# Reading a nanobody interface on a CYTH protein

The target is a CYTH domain-containing protein from a Crocinitomicaceae bacterium, possibly one domain of a longer chain.

Target sequence: MEQALDHLEIEHKFLLDNGFDSLKWIESCRALGPLNEKQLLVKDTYYVPGQDQTWIYRHRYDEEIQQLTVKSRGGDTEVRTEINLDLSGDNQDAKISAFLATLHIEEKHEVVKQIHVFDFPDCEVVQYNARCGDRSVSCLEFEAIAARTVHDALSILERYETALGYDSKRRTKINLFDLLVSGVNAGDQP

Starting nanobody (VHH) sequence: QVQLQESGGGLVQPGGSLRLSCAASGSISSINEMGWYRQAPGKQREQVATIFINGITDYADSVKGRFTISRDNAKNTVYLQMNSLKPEDTAVYYCNAWEYPADYVSPASWGQGTQVTVSS

Co-folded model of the target and the binder:
Amino acid sequence: MEQALDHLEIEHKFLLDNGFDSLKWIESCRALGPLNEKQLLVKDTYYVPGQDQTWIYRHRYDEEIQQLTVKSRGGDTEVRTEINLDLSGDNQDAKISAFLATLHIEEKHEVVKQIHVFDFPDCEVVQYNARCGDRSVSCLEFEAIAARTVHDALSILERYETALGYDSKRRTKINLFDLLVSGVNAGDQP
Amino acid sequence: QVQLQESGGGLVQPGGSLRLSCAASGSISSINEMGWYRQAPGKQREQVATIFINGITDYADSVKGRFTISRDNAKNTVYLQMNSLKPEDTAVYYCNAWEYPADYVSPASWGQGTQVTVSS
């Protein structure tokens, strides 16, 4: 009966433009009294199945963790299945690439994210700048944590969005991978 | 879009040093990352070093400990100090910049490149 949200990622995402005031944002987040604040450079490799469009795979290796993740694709982008396998040791990118290639999962995209994280007891609030190839996006994400139901998670998100002035802003329903890859033309290198 | 101008390339002997500069102009208020890439003849362009507005840096393994990237935010200029240069560092070095996008998604801006040649 607990674990109703097991394997679910519940978040709201907001696109940022060149009017975004990052200093004011940081001050606002700090004023809410987060438990922890950190800035990271995150490097993710997304592996895209050619035949089964239900799932996308992500390998993350950064200064804190190494994970192989599967996320649901299509459907509800604000309530997604996310299953994380924690990995130890040095970067296993070559092994993971080779392993997934045996399953005919060979299309991959490397995403670099500069993230600024504010941890609260029941919400993770993140601002990031992400790039893949010659494309970039900048986002805010509010992710509910420790909620017992989807309804409780949504109430948590609304509370933080209201506190930070995003309760009336239009959310994007497009996940990060599709934002960076959707509509990408085969571009020439400089 | 921002405009980028590299300078500081040239010919140097192995073990020598060069300092590259890249000045940004135009619509510079939204820059959140600047960096250096290089392309040797017959090779793919590769990242050399990047620096974010908050000071976080990232280096290619082949240059760690020899190259240092820095940024002067007031001048919107990024520098690459290249020490202990090797013949394999010979390439055209390109500066790039990333911005908060005006329209959701934005491409990088690129300079024209500056040649670095390391030979005896």

The site consists mainly of target strands, carrying Q39, L41, K43, Q114, N129, R131 and R135 to S138, and of loops around N18 and D134. Numbering is sequential along each chain, without an antibody scheme. All structures and binding effects here are computed, not measured. Each trial mutates the template, the best binder so far.

## Trial 1: Y100E

Binder Y100, in CDR3, packs against target N18, F20, N129 and S138. With glutamate there, the design ranks about level with the template, which stays. E100 keeps only the N18 contact, so the ring's other contacts seem dispensable.

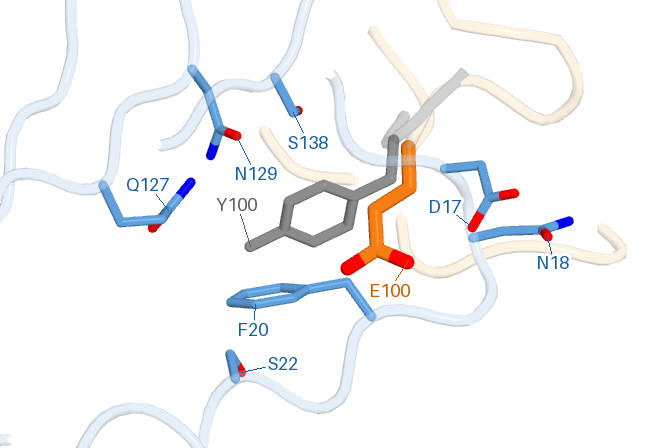
Y100E near target N18, F20, N129 and S138, with the old side chain gray, the new one orange and target residues blue. Each close-up shows one of several predicted models, with close polar atoms joined by dashes; some don't hold up in repeat predictions, and the text doesn't count them.

## Trial 2: N54D and A108Y

In CDR2, N54 hydrogen-bonds to target Q39, while A108 in CDR3 grazes target D134. The double mutant is a much poorer predicted binder and is dropped. No reliable pose emerges, and either the new charge or the added bulk could be responsible.

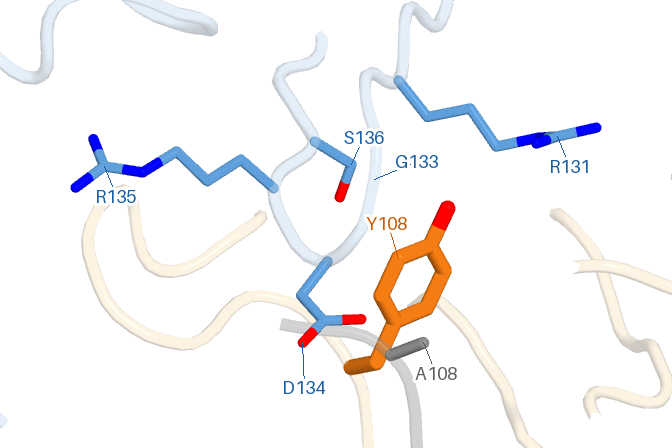
A108Y beside target R131, G133 and D134.

## Trial 3: P101V

The backbone of binder P101 hydrogen-bonds to that of target N18. Valine is predicted to weaken binding, so proline stays. V101 loses the bond and only brushes N18, suggesting that proline's rigid ring holds CDR3 in position.

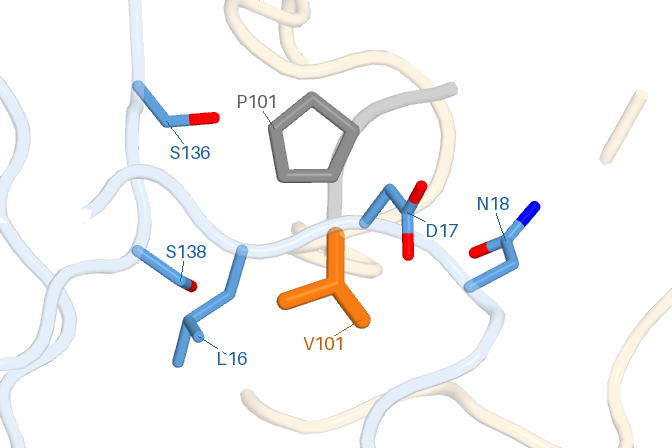
P101V near target L16, D17 and N18.

## Trial 4: T50R

T50, in CDR2, makes marginal contact with target R131. The arginine variant ranks far lower and is discarded. It has no dependable pose; plausibly, a long cation fits badly near positively charged target R131 and K43.

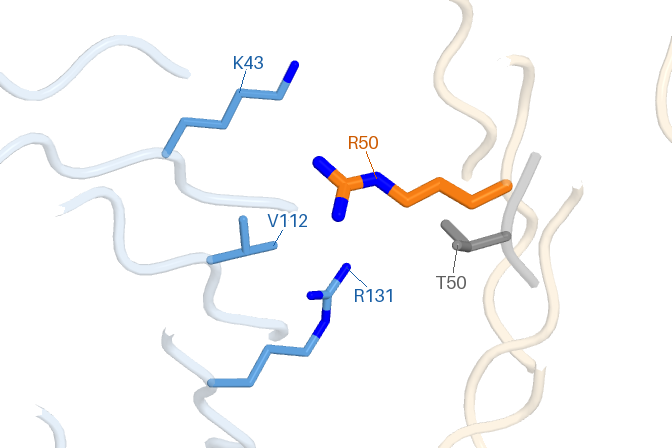
T50R with target K43, V112 and R131.

## Trial 5: Y100N

Asparagine replaces the tyrosine that rests on target N18, F20, N129 and S138. Predicted binding is essentially unchanged, and the template stands. Like glutamate, N100 touches only N18, another sign that this position tolerates losing its ring.

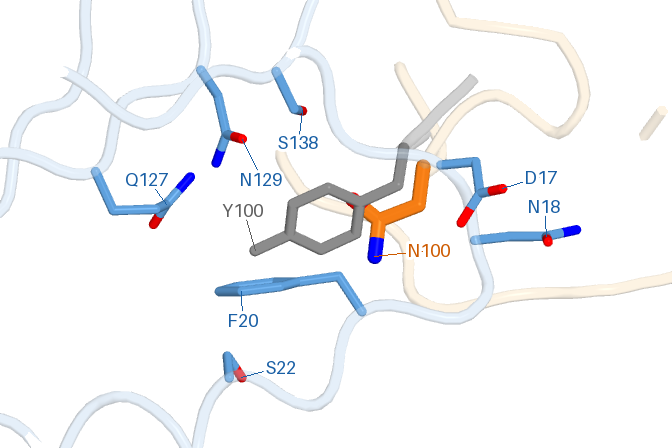
Y100N near target N18, F20 and N129.

## Trial 6: A102I

Binder A102, in CDR3, sits at the fringe of target D17 and N18. Isoleucine underperforms in silico and is not kept. Its contacts are just as faint, so they do not explain the decline.

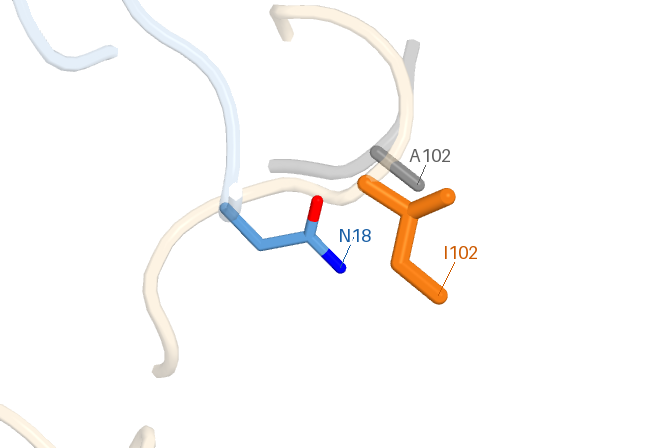
A102I beside target N18.

## Trial 7: V105N and A108Y

V105 in CDR3 lies against target R135 and V137, and A108 skims target D134. Together these mutations are predicted to diminish binding sharply, leaving the template in place. The model finds no convincing pose. Asparagine may spoil nonpolar packing, but A108Y, shared with trial 2, is also a suspect.

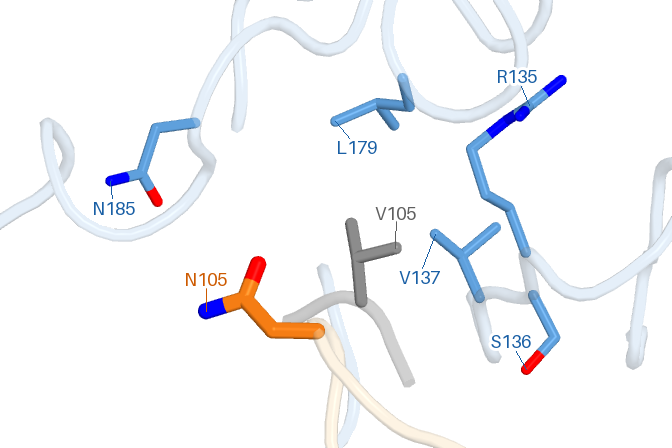
V105N near target R135, S136 and V137.

## Trial 8: Y100F and P107E

Y100 contacts target N18, F20, N129 and S138, whereas P107, also in CDR3, hardly reaches target D134. The pair ranks higher and becomes the template.

Lacking the hydroxyl, F100 trades N129 for target L16 and D17, while E107 remains peripheral. Binder P101 gains packing on target V137 and S138, and binder A108 on D134, although some CDR1 and CDR2 contacts fade. CDR3 may be seated better, but neither mutation can be credited alone.

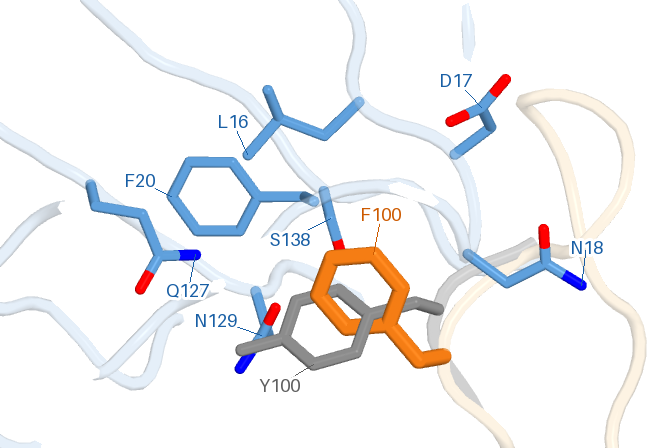
Y100F among target L16, D17, N18, F20 and S138.

## Trial 9: V105I

Isoleucine adds a carbon to the valine that contacts target R135 and V137. The ranking scarcely moves, and valine stays. I105 also reaches target A186, in a helix, but this extra contact apparently adds little.

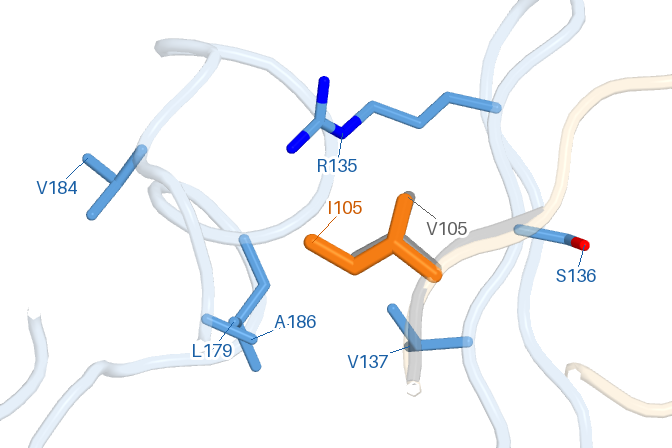
V105I near target R135, V137 and A186.

## Trial 10: A102L

A102 still only grazes target D17 and N18. Leucine is predicted to strengthen binding and is carried forward. L102 packs against N18, although binder V105 loses target V137. Leucine branches farther from the backbone than isoleucine, which may let it lie against the target loop, though the two were tried on different templates.

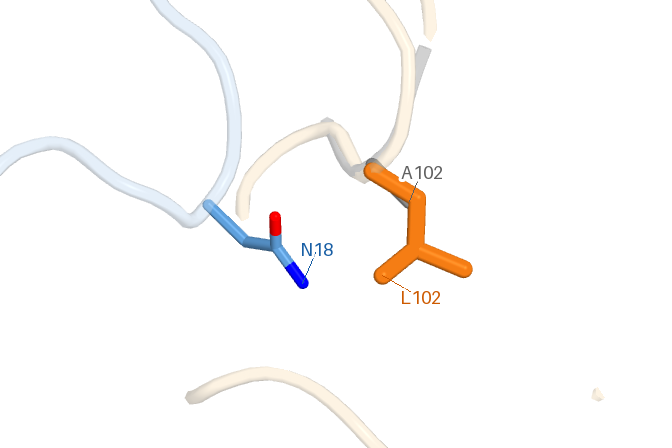
A102L beside target N18.

## Trial 11: I56V

In this template, CDR2 residue I56 lightly touches target Q39 and L41. Shortening it to valine gives a far poorer predicted binder, so isoleucine remains. V56 has no persistent target contact, and CDR3 contacts shift too. Isoleucine's reach may matter, though such light contacts hardly account for so large a drop.

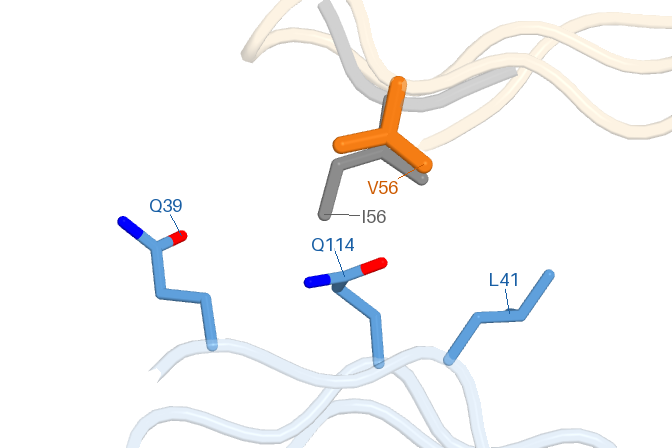
I56V near target Q39, L41 and Q114.

## Trial 12: E33D and A108Y

E33, in CDR1, forms a salt bridge with target R131, and A108 now packs on target D134, with a hydrogen bond between their backbones. This combination ranks far lower and is set aside, again without a reliable pose. Aspartate may be too short for the bridge, or tyrosine too large beside D134. A108Y appears in all three pairs that lose the pose, but never alone.

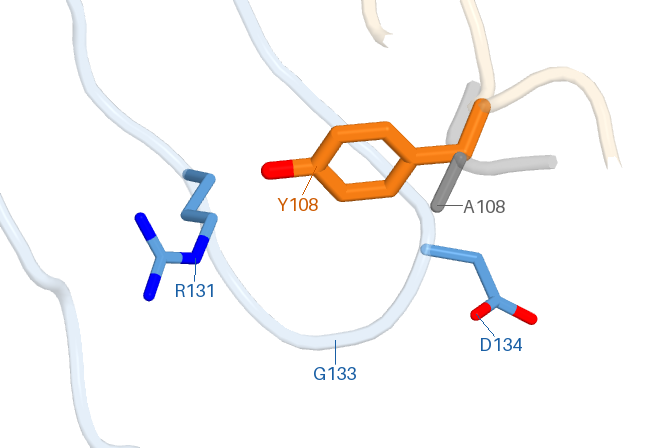
A108Y next to target R131, G133 and D134.

## Trial 13: L102N

Binder L102 leans on target N18. Asparagine, similar in size but polar, underperforms in silico, and leucine is retained. N102 hydrogen-bonds to N18 instead of packing there. A bond that competes with water is probably worth less than the packing it replaces.

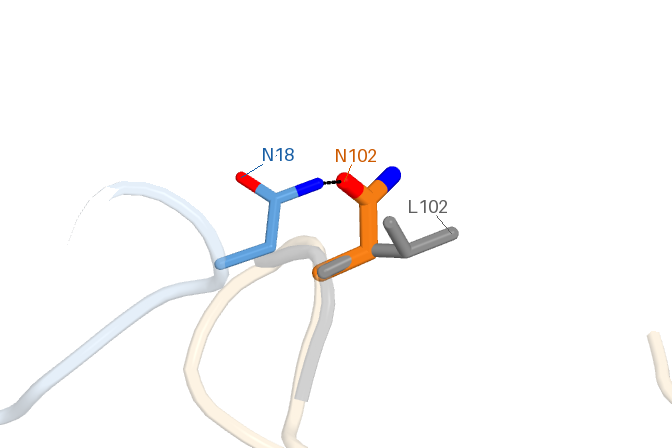
L102N beside target N18.

## Trial 14: F100K

F100 spreads across target L16, D17, N18, F20 and S138. Lysine leaves predicted binding about the same, and the template keeps phenylalanine. K100 contacts only N18. This tolerance cautions against attributing the gain in trial 8 to the ring alone.

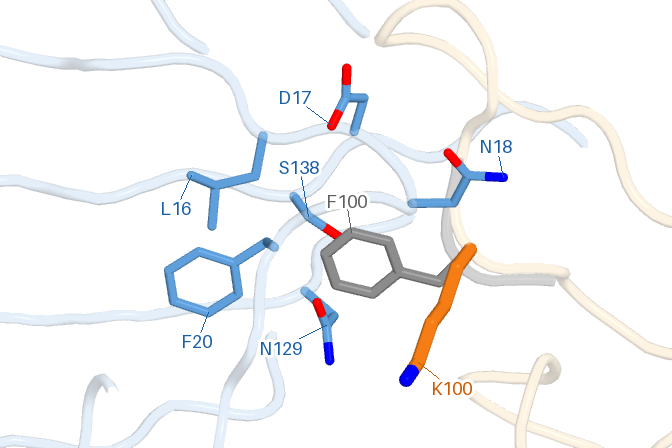
F100K near target L16, D17, N18 and F20.

## Trial 15: N32R

N32, in CDR1, brushes target N129 and S138. Arginine is predicted to weaken binding greatly and is not adopted. R32 packs on N129 and hydrogen-bonds to target S136, S138 and the V137 backbone, yet binder F100 loses target L16 and D17, and P101 loses V137. The long side chain may be displacing CDR3.

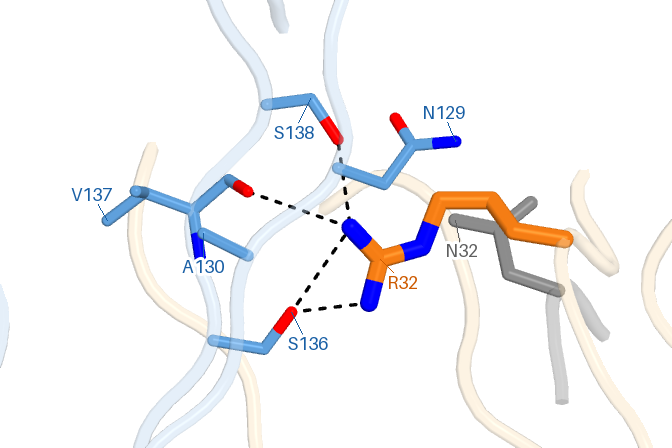
N32R with target N129, S136, V137 and S138.

## Trial 16: W98F

W98, in CDR3, packs against target R131 and S136 and hydrogen-bonds to the backbone of target D134. Phenylalanine outperforms it in silico and joins the template. F98 gives up the hydrogen bond but packs on all three residues, so the smaller ring perhaps fits this surface more closely.

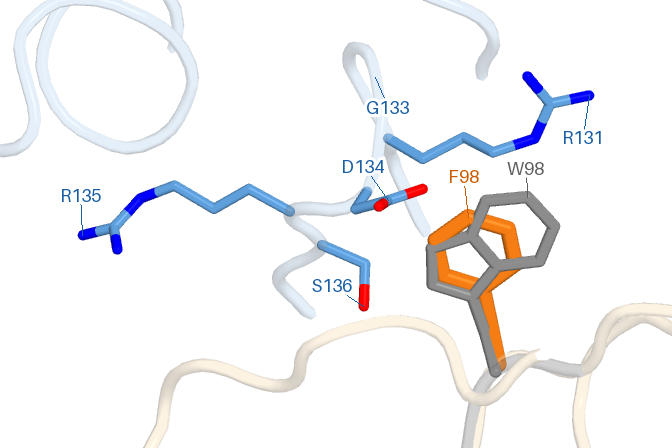
W98F against target R131, D134 and S136.

## Trial 17: D58G

D58, in CDR2, rests on target L41 and forms a salt bridge with target K43. The glycine variant ranks far lower, so aspartate stays. G58 makes no lasting contact. Losing both the charge pair and the packing is the likely cause, perhaps compounded by a looser backbone.

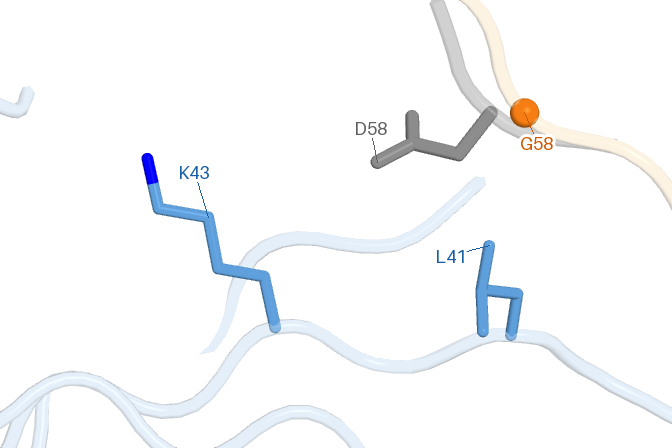
D58G near target L41 and K43.

## Trial 18: L102F

Phenylalanine replaces the leucine lying against target N18. The two rank about equally, and leucine remains. F102 preserves the packing and adds a backbone hydrogen bond with N18, suggesting that either nonpolar side chain covers this spot adequately.

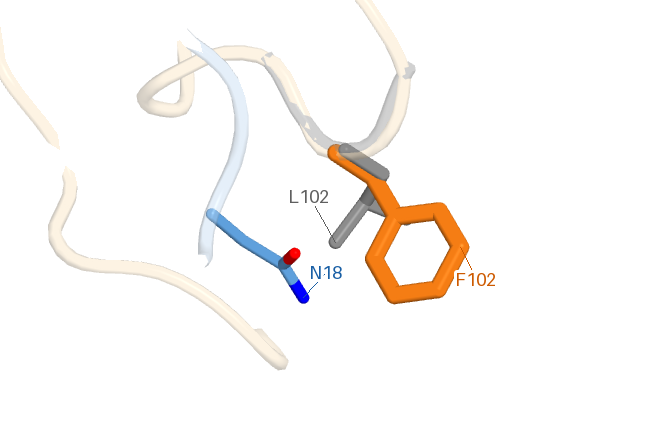
L102F beside target N18.

## What the predictions favor

The best design comes from trial 16 and carries W98F, Y100F, A102L and P107E, all in CDR3. It is a far better predicted binder than the starting nanobody, with a confidently modelled interface.

Final sequence: QVQLQESGGGLVQPGGSLRLSCAASGSISSINEMGWYRQAPGKQREQVATIFINGITDYADSVKGRFTISRDNAKNTVYLQMNSLKPEDTAVYYCNAFEFPLDYVSEASWGQGTQVTVSS

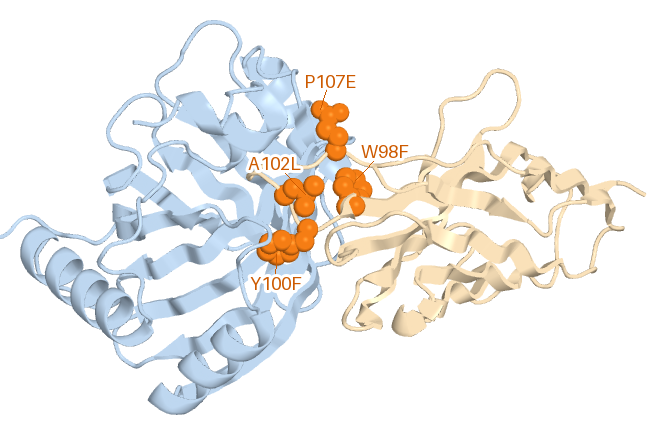
The final complex, with the target pale blue, the binder pale orange and side chains that differ from the start as orange spheres.

The predictions favor keeping two acidic binder residues opposite target bases: D58 at K43, and E33 at R131, though E33 was never changed alone. Binder F52 and I56 cover the area around target L41, while N54 hydrogen-bonds to target Q39.

In CDR3, they favor phenylalanine at 98, proline at 101, leucine or phenylalanine at 102, and valine or isoleucine at 105. Position 100 accepts varied chemistry, and E107 is supported only together with F100. The backbones of binder P101, S106 and A108 pair with target N18, S136 and D134, respectively, and framework W110 also hydrogen-bonds to D134.

The predictions argue against arginine at binder position 32 or 50, shortening I56, stripping the side chain from D58, valine at 101, and isoleucine or asparagine at 102. Tyrosine at 108 is suspect, although its effect was never isolated.